The target was the tRNA-binding domain of methionine–tRNA ligase from Haemophilus ducreyi.

Target sequence: DFAKLDLRVAKVIQCEAVPESNKLLKFQLDLGDHQRQVLSGIKAAYSKPEELNGRFVIMVANLAPRKMKFGLSEGMILSAGTGGADLFLLSGDCGIRPGMQVK

Starting binder sequence: SEEEEEKQVLELLNEIQQTQEGPEEGNKKDLKNMKKYYKKIKKLLKKTKKAIIKIILNQLKNEQKEDISDLKKRLAKEEADHHQ

Modelled complex:
């Protein structure tokens, strides 16, 4: 019974800055049959987080929850780039839906 | 094997999540820990053959590098303020 990465499509219900953090955005994500909160340090690339509302992201969905000072984080949202402002969230084509598996 | 690479990456991700403080809260011990994981990520990148695993590990590598830099800057500022 080997553990496998669970890669899923998630819809951004709401994304907002964490006020006391220079780096963190807080995501509420729809995975179809449930919702999750994820914290991600991508503020330098996404300084207007409301513009992410309604977008789709790809995530690792089977991580143990992490309790952070700023809240619970339940996953890792995937991106491309080198970091800082050179960072772009991975997404999918028209017609993808929350909770779809990436095979 | 393909399943072994996924297991190793998942274990690494969970280990980092369970043991590592962020750059805004960490201390000198956390900086050492971040550098340890940065080295582990780079070693796994050299071994992996799966594209999706490379994507995940490169992202994690870049995140660790940035966190190390940020934590170093914060600790240096705190030391300078202490000498005041």
């Amino acid at each position: 019974d080997f553990a496998k990465l669970d890669l899923r499509v998630a819809k951004v219900i709401q994304c907002e800055a964490v006020p006391e953090s220079n780096k963190l955005l807080k995501f509420q994500l729809d995975l179809g049959d449930h919702q999750r909160q994820v914290l991600s340090g991508i503020k330098a690339a996404y300084s207007k987080p409301e513009e992410l509302n309604g977008r789709f992201v790809i995530m690792v969905a089977n991580l143990a929850p992490r309790k952070m000072k700023f809240g619970l984080s339940e996953g890792m949202i995937l991106s491309a780039g080198t970091g800082g402002a050179d960072l772009f969230l991975l997404s999918g084509d028209c017609g993808i839906r929350p909770g779809m598996q990436v095979k | 094997s393909e399943e072994e690479e996924e297991k190793q990456v998942l274990e690494l991700l969970n280990e980092i999540q369970q043991t590592q403080e962020g750059p805004e809260e960490g201390n000198k011990k956390d900086l050492k820990n971040m550098k340890k994981y940065y080295k582990k990520i780079k070693k796994l990148l050299k071994k992996t053959k799966k594209a999706i695993i490379k994507i995940i590990l490169n992202q994690l590598k870049n995140e660790q590098k940035e966190d190390i830099s940020d934590l170093k800057k914060r600790l240096a500022k705190e030391e300078a303020d202490h000498h005041q």

Every structure and binding outcome here was predicted by computation, and none was measured.

## Variant 1: positions 17 and 24

The binder bearing Gln17→His + Glu24→Leu was predicted to stick to the target worse than the reference, meaning the best design so far, here the starting one. His17 rested against target Arg66, as glutamine had. In the binder's loop, Glu24 had hydrogen-bonded to target Ser21 and the Asn22 backbone. A leucine side chain cannot make such bonds, and it lay against target Phe70 instead. Losing this polar anchor may explain the decline.

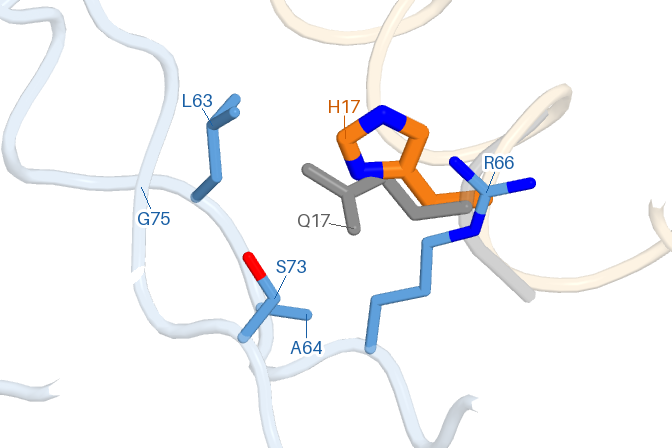
Gln17→His near target Leu63 and Arg66, with the old side chain gray, the new one orange and target residues blue. In every panel, a dashed line is a polar contact in that particular model; the text follows the consensus of the predictions, so the two can differ.

## Variant 2: positions 17 and 56

The Gln17→Glu + Ile56→Tyr mutant was expected to bind far less avidly than the reference. Gln17, in helix 1, had touched target Arg66, while Ile56, in helix 3, had nestled against target Met76 and Leu78. Tyrosine may have been too bulky for that hydrophobic patch, but the variant could not be placed reliably on the target, leaving no new contacts to interpret.

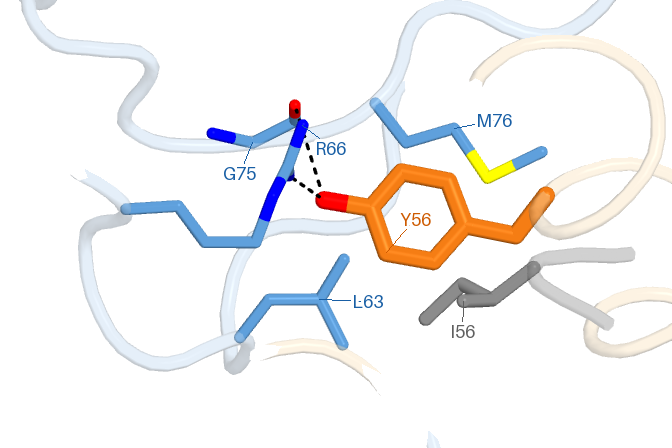
Ile56→Tyr near target Leu63, Arg66 and Met76, with the old binder laid onto the new pose.

## Variant 3: positions 3 and 21

Glu3→Ala + Glu21→Pro pushed predicted binding upward, and this variant became the reference. Binder Glu3 had only grazed the target, and alanine made no lasting contact. In the loop, Pro21 took over from Gln20 in making a backbone hydrogen bond to target Arg66, while binder Pro23 gained contacts with target Leu24 and Met68. Proline restricts backbone motion and may have steadied the loop, although neither mutation was tested alone.

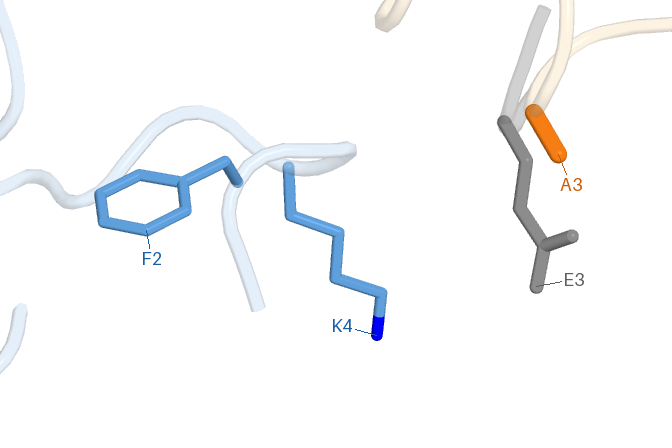
Glu3→Ala near target Phe2 and Lys4.

## Variant 4: positions 13 and 25

The computed effect of Leu13→Met + Glu25→Gly on binding was about neutral, so the reference stayed. In helix 1, Leu13 had touched target Leu63, and the longer methionine also reached Val60 and Met76. Glycine gave up the loop's packing and hydrogen bond with target Lys69. Gain and loss may have cancelled, or both may have mattered little.

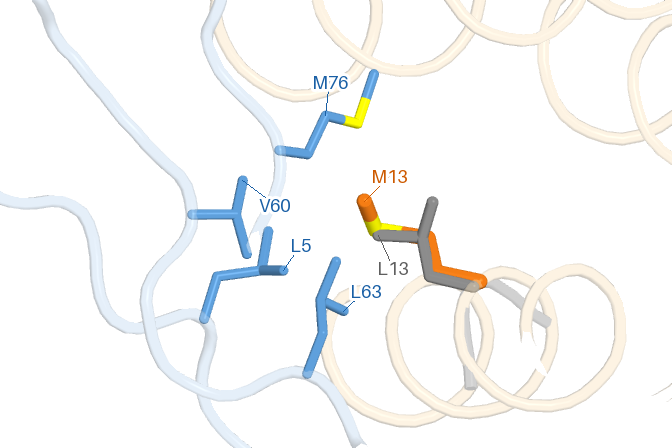
Leu13→Met near target Val60, Leu63 and Met76.

## Variant 5: positions 56 and 62

Engineered into the reference, Ile56→Trp + Asn62→Thr greatly loosened predicted binding. Tryptophan kept contact with target Leu78 and reached Leu5 and Val60, but lost Met76. Further along helix 3, binder Asn62 had rested on target Thr82, which threonine only brushed. As in variant 2, a large aromatic at position 56 accompanied a steep decline, suggesting limited room there, though both variants carried a second mutation.

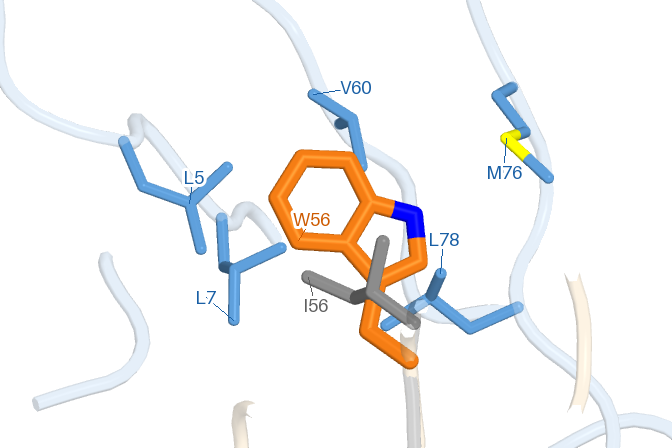
Ile56→Trp near target Leu5, Val60, Met76 and Leu78.

## Variant 6: positions 6 and 10

The binder bearing Glu6→Val + Leu10→Tyr was predicted to stick about as well as the reference and was not kept. In helix 1, valine retained contact with target Lys4 but lost glutamate's hydrogen bond to the Leu5 backbone. Tyr10 kept leucine's contacts with target Ala3 and Leu5, added target Asn62 and Leu63, and bonded to the backbone of that asparagine. One hydrogen bond may simply have replaced another.

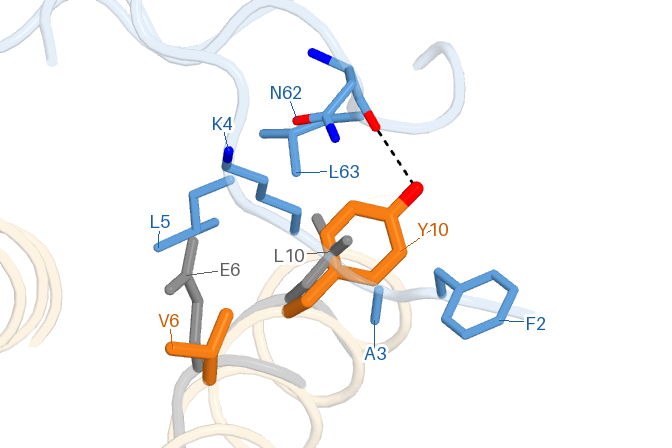
Glu6→Val + Leu10→Tyr near target Lys4, Leu5, Asn62 and Leu63.

## Variant 7: positions 17 and 24

The Gln17→Met + Glu24→Ile mutant was expected to bind less avidly than the reference. Methionine still touched target Arg66, but lost glutamine's contact with Leu63 and its bond to the Ala64 backbone. Ile24 exchanged the hydrogen bonds to target Ser21 and Asn22 for packing against Lys69 and Phe70. This echoed variant 1, hinting that hydrophobic contact was a poor substitute at position 24, although position 17 changed both times.

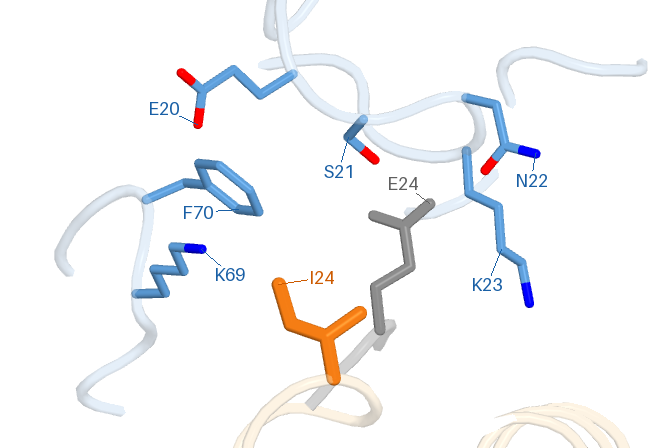
Glu24→Ile near target Ser21, Asn22, Lys69 and Phe70.

## Variant 8: positions 17 and 70

Gln17→Arg + Asp70→Glu left predicted binding basically where it was, and the reference stood. Arginine, whose tip can donate several hydrogen bonds, reached the target backbone at Ser73 and Gly75 as well as Ala64. In helix 3, Glu70 preserved aspartate's salt bridge to target Lys23. However, binder Pro21 and Pro23 lost the contacts gained in variant 3, perhaps offsetting the new bonds.

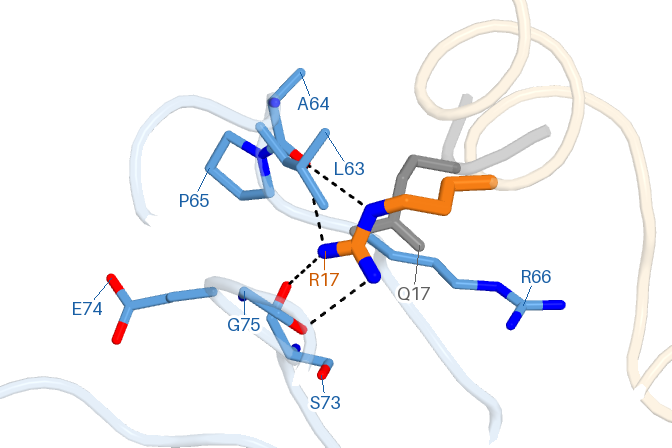
Gln17→Arg near target Ala64, Arg66, Ser73 and Gly75.

## Variant 9: positions 7 and 17

The predicted effect of Lys7→Ser + Gln17→Arg on binding was favorable, making this the new reference. Arg17 again bonded to the backbone of target Ala64, Ser73 and Gly75, and this time the loop prolines kept their contacts. Lys7 had scarcely reached target Ala3, whereas the smaller serine lay against target Phe2 and formed a backbone-to-backbone hydrogen bond with that alanine. The contrast with variant 8 suggested that arginine's companion mutation mattered.

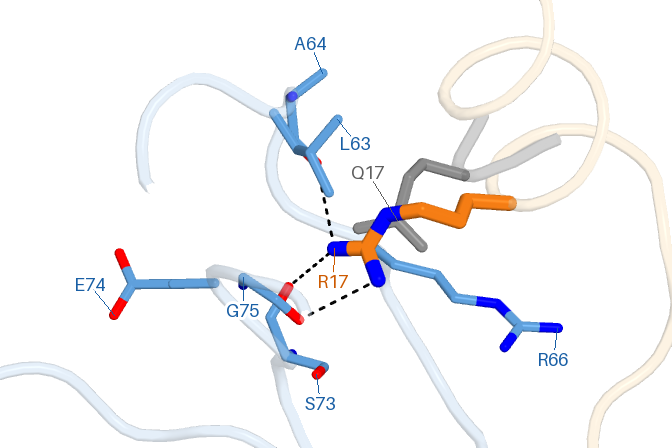
Gln17→Arg near target Leu63, Ala64, Ser73 and Gly75.

## Variant 10: positions 13 and 70

Introduced into the reference, Leu13→Met + Asp70→Glu loosened modelled binding. Methionine touched target Leu63 and Met76 just as leucine had, and the salt bridge to target Lys23 survived, so the local contacts did not explain the result. Elsewhere, binder Arg17, Gln18 and Pro21 each lost a hydrogen bond to target Pro65 or Arg66, possibly reflecting a small shift in the binder's seating.

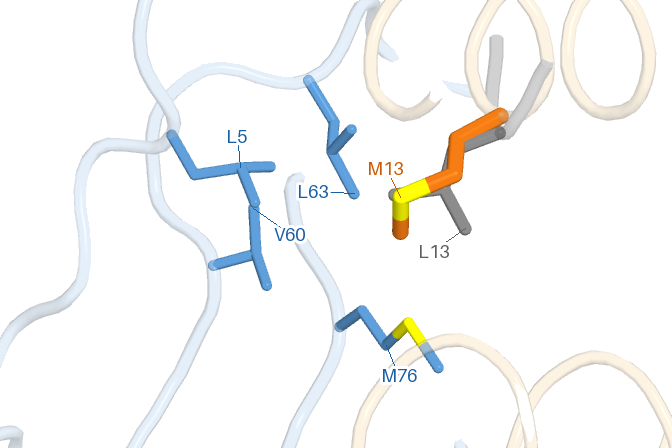
Leu13→Met near target Leu5, Leu63 and Met76.

## Variant 11: positions 20 and 66

The binder bearing Gln20→Trp + Glu66→Thr was predicted to stick worse than the reference. In the loop, Trp20 kept the backbone bond to target Arg66, but its large ring found no target surface to cover. In helix 3, Glu66 had bonded to the backbone of target Gly84, while the shorter threonine merely grazed target Lys23. Losing that bond, and a negative charge near the lysine, plausibly contributed.

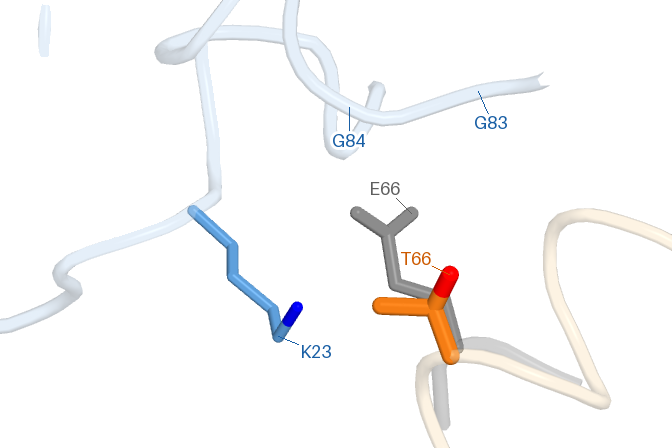
Glu66→Thr near target Lys23, Gly83 and Gly84.

## Variant 12: positions 3 and 18

The Ala3→Leu + Gln18→Phe mutant was expected to bind much as the reference did and was set aside. Binder Ala3 had touched target Phe2, and leucine added target Lys4. Further along helix 1, phenylalanine lost glutamine's hydrogen bond to the target Pro65 backbone and found no stable replacement. That bond was apparently either dispensable or compensated for.

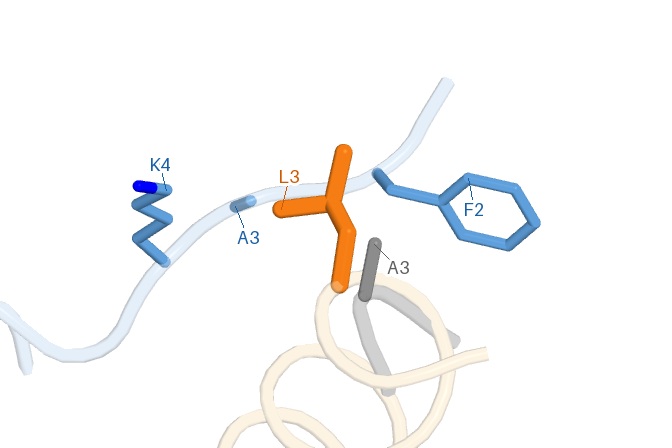
Binder Ala3→Leu near target Phe2, Ala3 and Lys4.

## Variant 13: positions 7 and 17

Ser7→Arg + Arg17→Phe pushed predicted binding in neither direction, leaving the reference in place. Arg7 still touched target Phe2 but lacked the backbone bond to target Ala3. Phe17 lost all of arginine's hydrogen bonds, yet kept target Leu63 and Arg66 and added Met76. Aromatic packing may therefore have stood in for the polar network.

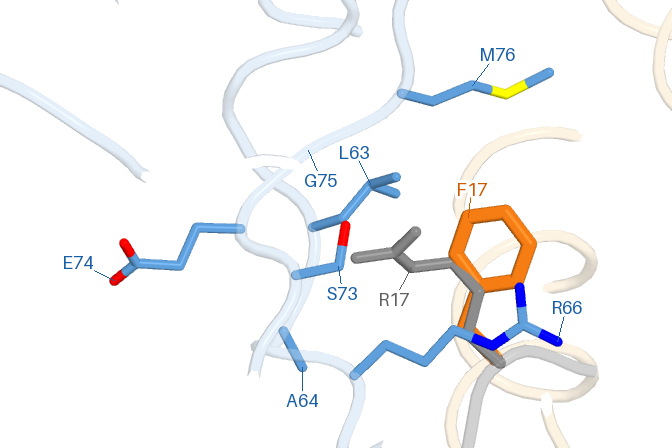
Arg17→Phe near target Leu63, Arg66 and Met76.

## Variant 14: positions 17 and 62

The computed effect of Arg17→Leu + Asn62→His on binding was strongly detrimental. Leucine held only target Arg66, losing Leu63 and the bonds to Ala64, Ser73 and Gly75 without phenylalanine's extra packing. His62 bonded to the target backbone at Thr82 instead of Gly81. Either mutation could have been responsible, since binder Asn62 had also been replaced in the steep decline of variant 5.

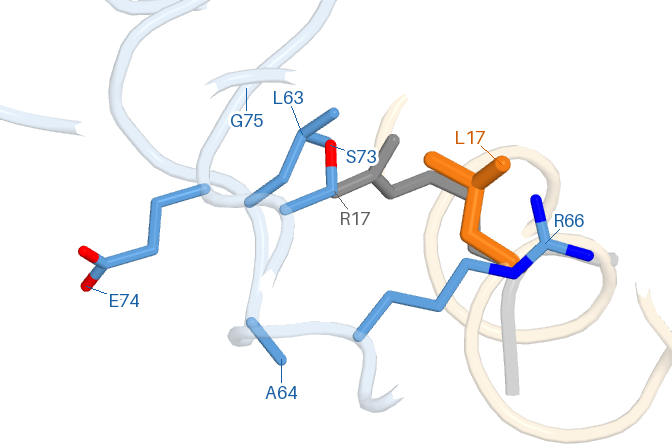
Arg17→Leu near target Leu63, Arg66, Ser73 and Gly75.

## Variant 15: positions 7 and 8

Built into the reference, Ser7→Ala + Gln8→Glu roughly preserved predicted binding and was not carried forward. Alanine stayed against target Phe2, though the backbone bond to target Ala3 disappeared. Binder position 8 made no lasting contact with either side chain. Together with variant 13, this suggested that position 7 did not specifically need serine.

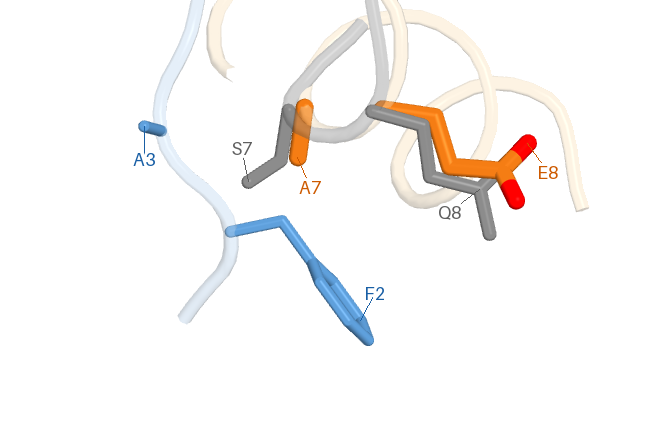
Ser7→Ala + Gln8→Glu with target Phe2 and Ala3.

## Variant 16: positions 6 and 51

The binder bearing Glu6→Gln + Ala51→Pro was predicted to stick slightly better than the reference and replaced it. Gln6 kept the contact with target Lys4 and the bond to the Leu5 backbone, and now also packed against that leucine, as did binder Val9. Position 51, in helix 3, had no stable target contact before or after. Closer packing around target Leu5 may explain the small gain, though an indirect effect of proline could not be excluded.

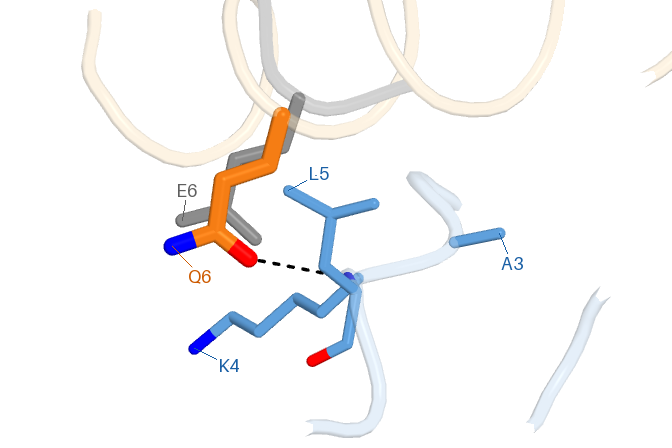
Glu6→Gln near target Ala3, Lys4 and Leu5.

## The resulting design and its lessons

Variant 16 was the best overall, with a confidently modelled interface and far better predicted binding than the start. It carried Glu3→Ala + Glu6→Gln + Lys7→Ser + Gln17→Arg + Glu21→Pro + Ala51→Pro.

Final binder sequence: SEAEEQSQVLELLNEIRQTQPGPEEGNKKDLKNMKKYYKKIKKLLKKTKKPIIKIILNQLKNEQKEDISDLKKRLAKEEADHHQ

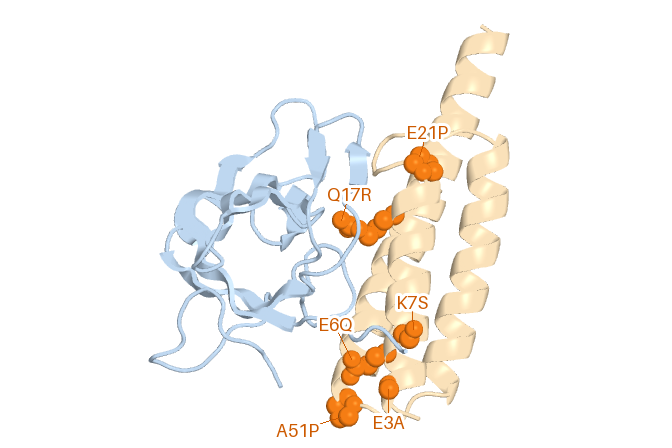
The final complex, with the target pale blue, the binder pale orange and side chains that differ from the start as orange spheres.

Because mutations always came in pairs, preferences at single positions remain inferences. In helix 1, the predictions favored hydrophobic Val9, Leu10 and Leu13 across target Leu5, Leu63 and Met76, with Gln6 bonding to the target backbone. Position 17 suited arginine, which reached several backbone groups, and tolerated phenylalanine, which packed broadly. In the loop, the favored designs had Pro21 beside target Arg66 and a polar Glu24 bonding to target Ser21 and Asn22.

In helix 3, they kept a compact, hydrophobic Ile56 against target Leu78, Asn62 bonding to target Gly81, and acidic residues at 66, 67 and 70 around target Lys23. Binder Gln59 bonded to target Ile77 and Ser79 but was never varied. The predictions argued against large aromatics at binder position 56, aliphatic residues at 24, replacing the asparagine at 62, and giving up the acid at 66.